# Fitting a nanobody to an S4 domain protein

An arginine projects from a loop of the target, an RNA-binding S4 domain-containing protein from Acetobacteraceae, offering both a charged tip and a long aliphatic stem. Beside it lie strands bearing hydrophobic side chains and another arginine.

Target sequence: MAEGGEDRDWQRLDKWLWCARVAKTRAACSRMVEAGSVRINRQPTDKPHARLRPGDVLTLALGSPERGSVRIWRVLALGGRRGPASEARGLFEDLSAPPPSQQG

The binder is a nanobody of 119 residues, numbered sequentially along its chain.

Starting sequence: EVQLVESGGGLVQPGGSLTLSCAASGSLDDVLLLAWYRQAPGKKRELVAGILGDGKTIYMDSVKGRFTISRDNAKNSVYLQMNSLRAEDTAVYYCAAYIFYGRDFTSYWGQGTLVTVSS

This is the structural model for those sequences.
């Protein structure tokens, strides 16, 4: 992977969460990380600058009544910008509630 | 491979209690999450409670304080103690294990156990 910000194979966790629309502001995303609400590949982190790469699995301990309090996402791509919700959904695959795998 | 088998469901009056059990037939050492989910008729499946790999527990808001998830490593089992049951808790309850080794992800699910809360 190339060096430099735009060509890196990783992104700061707080920025990625903001691009993925996990919270309204980058500061709110940072506070979530500092509070211990996020794990990368099973390992907890409190560092908003932790490096996140495509293929990593995030465990998000969130208080969302619609999806419960935990989400498990595979990172599909790095965020270039905070775009609309449809673009944000392309950054990850939700592993926590796939209907077909619930049988197996 | 992991197989999960739930038990302990049944009919209970409002205010009553039940303990759900989930016996695993394989290693749970590399779990991201051990969880109980539930699905009521016509509704989406929702997380009820979970145990993360480091032992931290998570609960949906409506069950917090009433339900307790626990794990017994010696019995390779996960439990859900459900107290102060309400009609809204009526659902099929599923045990799930989300396992991550290296970069491989796999999830395992039980067949479900029905809980009916009815006066």
């Amino acid at each position: 992977m190339a060096e430099g910000g735009e060509d890196r194979d990783w992104q700061r966790l707080d920025k990625w969460l903001w691009c993925a629309r996990v919270a309204k502001t980058r500061a709110a995303c940072s506070r979530m990380v500092e509070a211990g609400s996020v794990r990368i590949n099973r390992q907890p982190t409190d560092k908003p600058h932790a490096r996140l790469r495509p293929g990593d699995v995030l465990t998000l301990a969130l208080g969302s009544p619609e999806r419960g309090s935990v989400r498990i996402w595979r990172v599909l791509a790095l965020g270039g910008r905070r775009g609309p919700a449809s673009e944000a959904r392309g950054l990850f695959e939700d592993l926590s509630a796939p209907p077909p795998s619930q049988q197996g | 491979e992991v197989q999960l088998v739930e038990s302990g469901g049944g009919l209970v009056q409002p205010g009553g209690s039940l303990t759900l059990s989930c016996a695993a037939s394989g290693s749970l050492d590399d779990v991201l999450l051990l969880a109980w989910y539930r699905q009521a008729p016509g509704k989406k499946r929702e997380l009820v409670a979970g145990i993360l790999g480091d032992g931290k527990t998570i609960y949906m808001d409506s069950v917090k304080g009433r339900f307790t998830i626990s794990r017994d490593n010696a019995k390779n089992s996960v439990y859900l103690q459900m107290n102060s049951l309400r009609a809204e808790d009526t659902a099929v309850y599923y045990c799930a294990a989300y396992i991550f080794y290296g970069r491989d992800f796999t999830s395992y699910w039980g067949q479900g156990t029905l809980v009916t809360v009815s006066s």

That loop arginine is R42, and in the starting model it meets the binder's D30, L32 and F100. The strand arginine, R39, pairs with binder D54, while binder Y98 and F105 share target I72. All structures and binding effects here are computed estimates, and none has been tested at the bench.

## D54K/I58S/Y98L

If D54K/I58S/Y98L is introduced into the binder, binding is predicted to weaken. In the starting design, CDR2 supplies D54's salt bridge to target R39 and I58's contact with target V70, while Y98 in CDR3 lies against target I72 and S96. The variant cannot be placed reliably. Charge repulsion and lost hydrophobic surface are both plausible causes, and the start remains the running best.

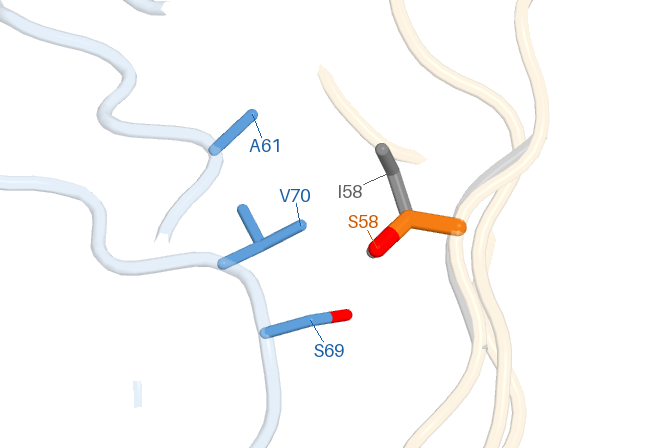
I58S laid onto the starting pose, with the old side chain gray, the new one orange, and target A61, S69 and V70 blue. Throughout, dashed lines are the polar contacts of just the one model drawn; the text counts only contacts that most of the models share.

## D54Y/Y98L/R103S

For the D54Y/Y98L/R103S variant, we'd expect weaker binding than the running best's. It gives up the acid facing target R39 and the ring against target I72, along with a CDR3 arginine that only grazes target R74. No dependable pose emerges, so we can't apportion the loss.

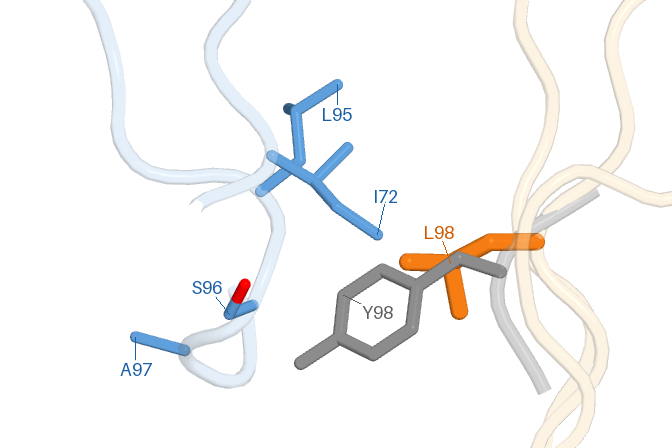
Y98L beside target I72, L95, S96 and A97.

## Y98T

Following Y98T alone, the binder is predicted to hold the target less tightly. The tyrosine covers target I72 and S96 and hydrogen bonds to the S96 backbone. The variant's docking is uncertain, but a short, branched threonine probably can't span the same distance, hydroxyl or not.

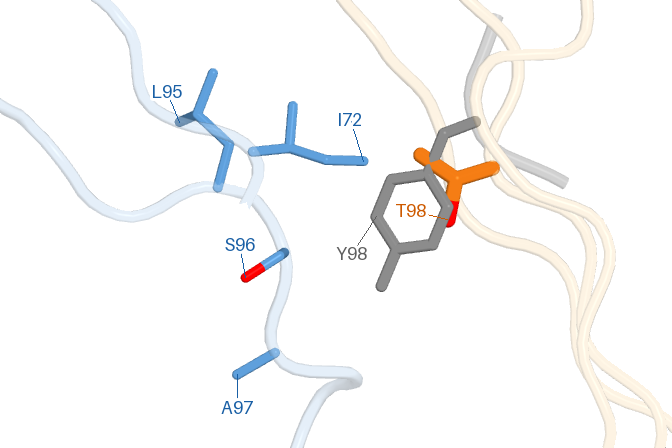
Y98T near target I72 and the L95 to A97 stretch.

## F100A

Predicted binding strength for F100A is lower than for the running best. This CDR3 phenylalanine sits where the target's N41 and R42 loop meets strand residue V57. The alanine variant has no convincing pose, and I suspect a methyl group leaves too much of that corner empty.

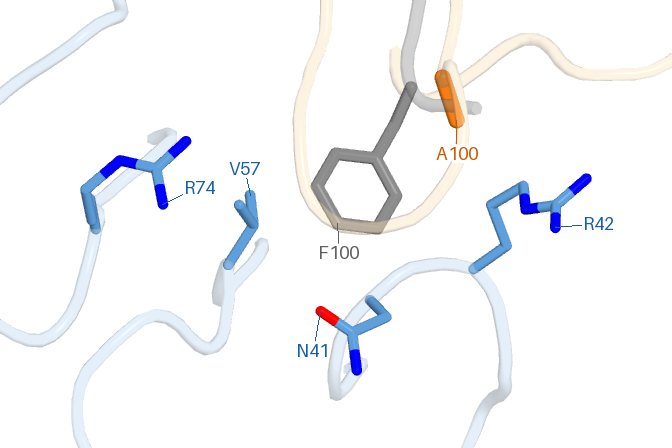
F100A among target N41, R42, V57 and R74.

## Y98F/D104E

Y98F/D104E is predicted to benefit binding. Binder F98 keeps the contacts with target I72 and S96 while giving up the backbone hydrogen bond, and framework W109 gains a contact with target P99. Position 104 in CDR3 has no persistent partner with either acid. The hydrogen bond thus looks dispensable, although this pair alone can't assign the gain. Both mutations go forward into the new running best.

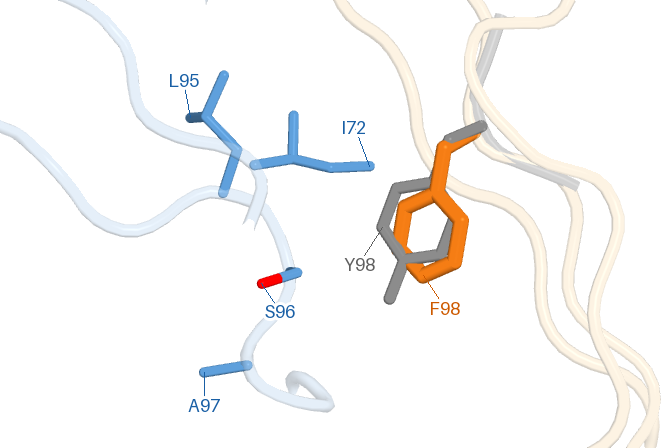
Y98F against target I72, L95, S96 and A97.

## K56D/F105L/S107R

If K56D/F105L/S107R is introduced, modelled binding weakens. Some changes look attractive: D56 in CDR2 forms a salt bridge with target R39, and R107 in CDR3 hydrogen bonds to the backbone of target L95. But L105, also in CDR3, trades target I72 for V57, binder L33 loses target V70, and binder F100 loses its backbone hydrogen bond to target R42. The new polar contacts apparently don't repay those losses.

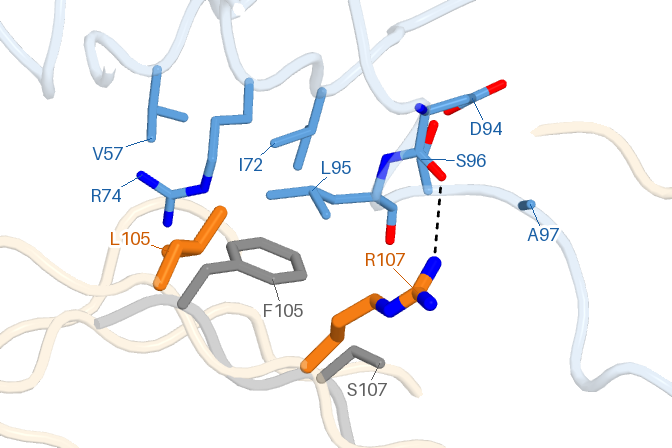
F105L/S107R with target V57, I72, R74 and D94 to A97.

## L33I

For L33I, we'd expect much weaker binding than the running best's. This CDR1 leucine touches target V70 and I72, and its isomer leaves the complex without a reliable arrangement. Moving the branch next to the backbone may disturb local packing or the loop's shape, though the contacts alone don't explain so large an effect.

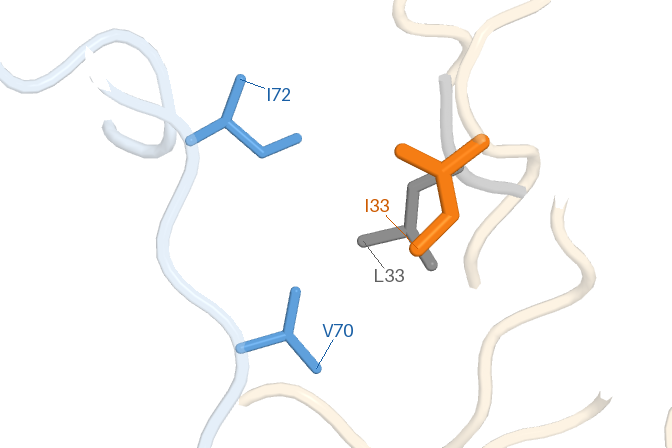
L33I next to target V70 and I72.

## F100N

Following F100N, the binder is expected to bind less tightly. The phenylalanine rests against target N41 and V57, with a backbone hydrogen bond to R42, whereas asparagine only brushes N41 and V57. Together with the alanine result, this suggests the corner needs substantial nonpolar bulk.

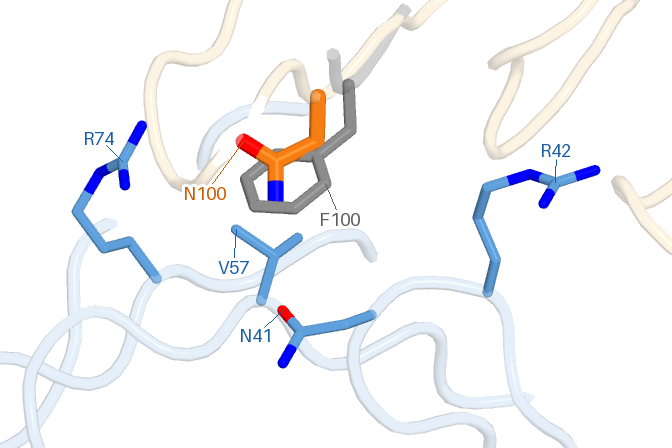
F100N facing target N41, R42, V57 and R74.

## F98Y/R103K/S107D

Computed binding strength for F98Y/R103K/S107D is lower than for the running best. Among these CDR3 mutations, Y98 regains its hydrogen bond to target S96, K103 skims target R74 as the arginine did, and D107 makes marginal contact with target P99. No contact clearly explains the decline, but restoring the hydrogen bond doesn't prevent it.

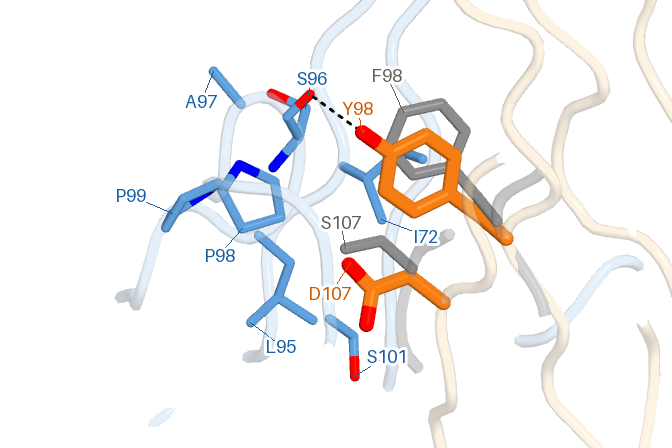
F98Y/S107D alongside target I72 and L95 to P99.

## F98V/F100W

F98V/F100W is predicted to be strongly detrimental, and the variant yields no trustworthy complex. Valine shortens the side chain that reaches target I72 and S96, while tryptophan enlarges the one against target N41 and V57. A gap at one site, crowding at the other, or both could be responsible.

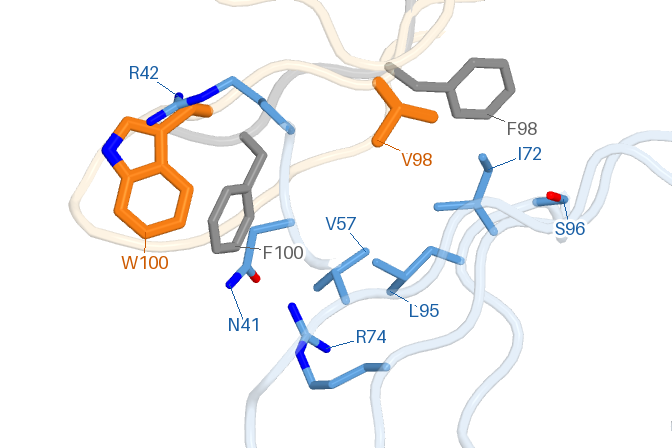
F98V/F100W with target N41, R42, V57, I72 and S96.

## F98Y/F105W

If F98Y/F105W is introduced, predicted binding falls sharply. In the running best both phenylalanines lean on target I72, and F105 also meets target L95. The variant's pose is unresolved. Since other Y98 designs do dock, I suspect the larger indole at 105 fits poorly, but it isn't tested alone.

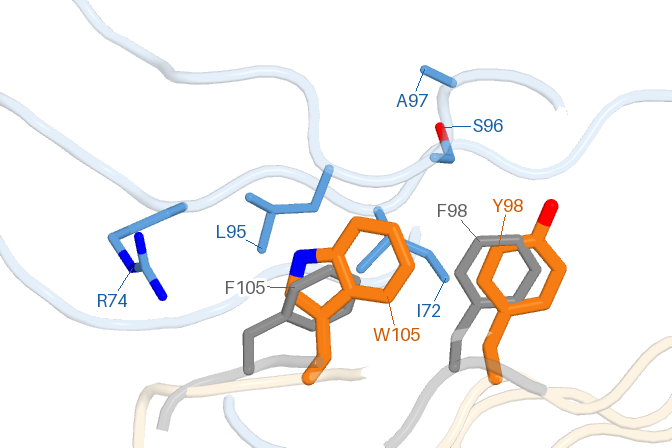
F98Y/F105W around target I72, R74, L95 and S96.

## L32Q/L52F/F98V

For L32Q/L52F/F98V, we'd expect far weaker binding. Beforehand, L32 in CDR1 bridges target R42 and I72, L52 in CDR2 lies along target R39, and F98 covers target I72 and S96. Making one I72 partner polar and shrinking another could be enough to explain the loss. Without a credible pose, none of the three can be judged separately.

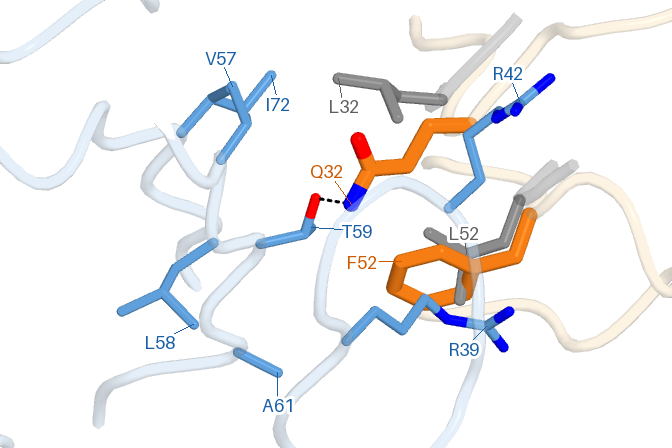
L32Q/L52F near target R39, R42, T59 and I72.

## Y101N/F105L

Following Y101N/F105L, the binder is modelled as binding less tightly. In CDR3, N101 loses the tyrosine's faint contact with target R42, while L105 still reaches target I72 and L95. Binder R103 gains a backbone hydrogen bond to target R74, but W109 leaves target P99. Leucine may fill the space less well than phenylalanine, which would fit both variants carrying it.

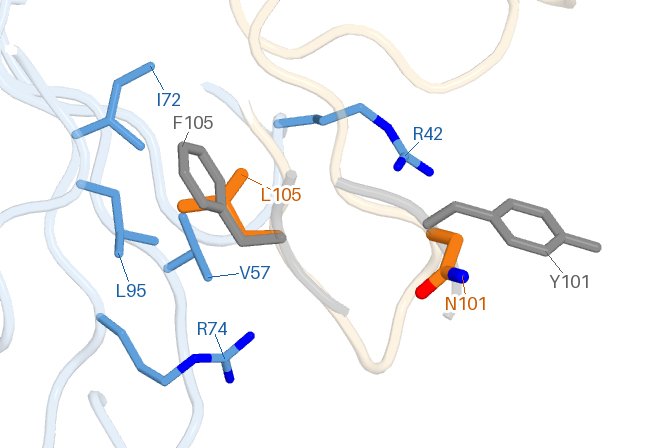
Y101N/F105L with target R42, V57, I72, R74 and L95.

## D30E/L52E/F105M

Predicted binding strength for D30E/L52E/F105M is far below the running best's, with no well-defined docking. D30 in CDR1 hardly reaches target R42 in the running best, so I look first at the other two. Glutamate replaces a nonpolar contact with target R39, and flexible methionine replaces the ring on target I72 and L95. Offering an arginine an acid is evidently no guarantee of a gain.

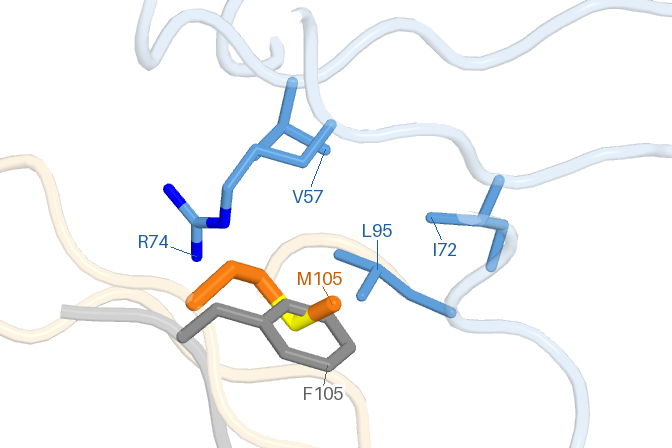
F105M beside target V57, I72, R74 and L95.

## D30G/L52H/F100I

D30G/L52H/F100I is expected to be beneficial relative to the running best. Binder I100 keeps target N41, V57 and the backbone hydrogen bond to R42, and now also nestles against R42. G30 stays at the fringe of that arginine, H52 keeps the contact with target R39, and binder L33 withdraws from target V70 and I72.

Isoleucine may suit the corner better than a flat ring, while supplying nonpolar bulk that alanine and asparagine lack. The credit can't be divided, however, and all three mutations are carried forward.

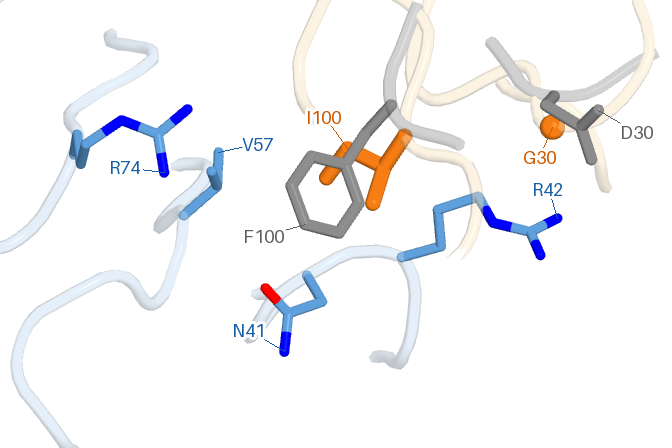
D30G/F100I by target N41, R42, V57 and R74.

## E104D

If E104D is introduced, predicted binding stays about the same. Neither acid holds a steady contact with the target, and the running best keeps E104. This indifference suggests that Y98F supplied the earlier gain from Y98F/D104E.

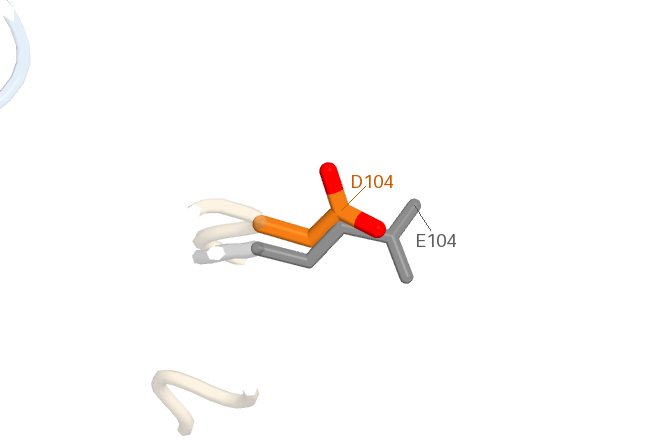
E104D, with no target residue close enough to draw.

## H52F

For H52F, we'd expect stronger binding than the running best's. Phenylalanine keeps the contact with target R39 and adds target T59, probably because its larger, nonpolar ring covers more of the strand surface. This mutation is isolated, so it earns the credit and goes forward. It also suggests that L32Q/L52F/F98V suffered mainly from its other mutations, though the background differs.

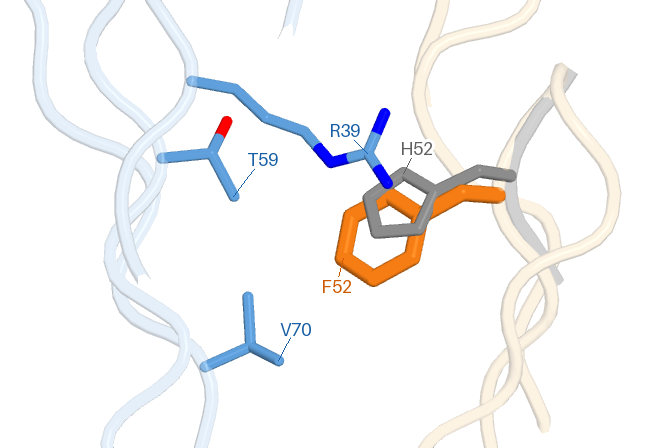
H52F against target R39, T59 and V70.

## G30D/F98Y/S107R

Following G30D/F98Y/S107R, the binder is predicted to bind less tightly. Yet D30 makes a salt bridge and a backbone hydrogen bond with target R42, and R107 hydrogen bonds to the backbone of target L95, S96 and A97. Binder L33 and R103 also gain contacts, with target V70 and R74 respectively.

The contacts don't account for this result. Binder Y98 sits on target I72 and S96 without its hydrogen bond, so the cost of stripping water from polar groups is one possibility.

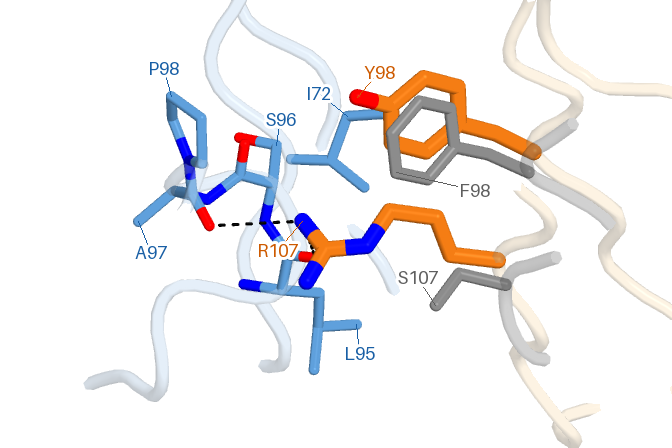
F98Y/S107R along target I72 and L95 to P98.

## The resulting design and what the target asks for

The best design overall carries D30G/L52F/Y98F/F100I/D104E and is predicted to bind far better than the start, with a confidently modelled interface.

Final sequence: EVQLVESGGGLVQPGGSLTLSCAASGSLDGVLLLAWYRQAPGKKRELVAGIFGDGKTIYMDSVKGRFTISRDNAKNSVYLQMNSLRAEDTAVYYCAAFIIYGREFTSYWGQGTLVTVSS

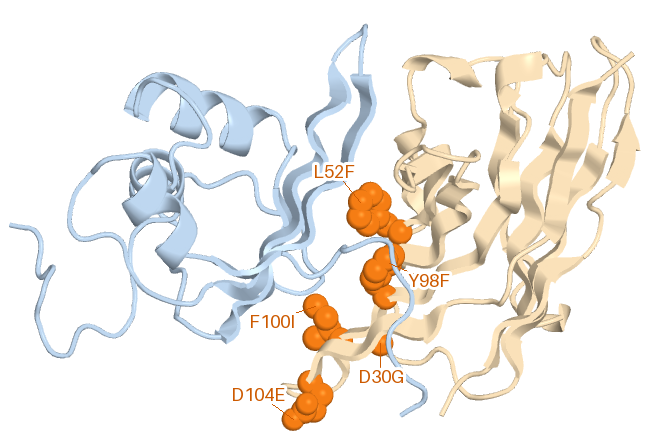
The final complex, with the target pale blue, the binder pale orange and side chains that differ from the start as orange spheres.

The predictions favor a closely fitted hydrophobic cluster around target I72, made by binder L32, F98 and F105. Phenylalanine is preferred at 98, and every replacement at 105 fares worse, though always alongside other mutations. Binder position 100 needs a sizeable nonpolar side chain for target N41, R42 and V57, with isoleucine in the best design. At binder position 52, phenylalanine suits target R39 and T59.

Around this core, binder D54 pairs with target R39, and binder L47 and I58 cover target V70. The framework also sets R45 and W109 against target P98, and D61 against target R67.

The models argue against small or polar replacements at binder positions 98 and 100, against isoleucine at 33 and, less certainly, against tryptophan at 100 or 105. They also discourage collecting salt bridges and hydrogen bonds for their own sake, since on this surface the fit of the nonpolar side chains appears to matter more.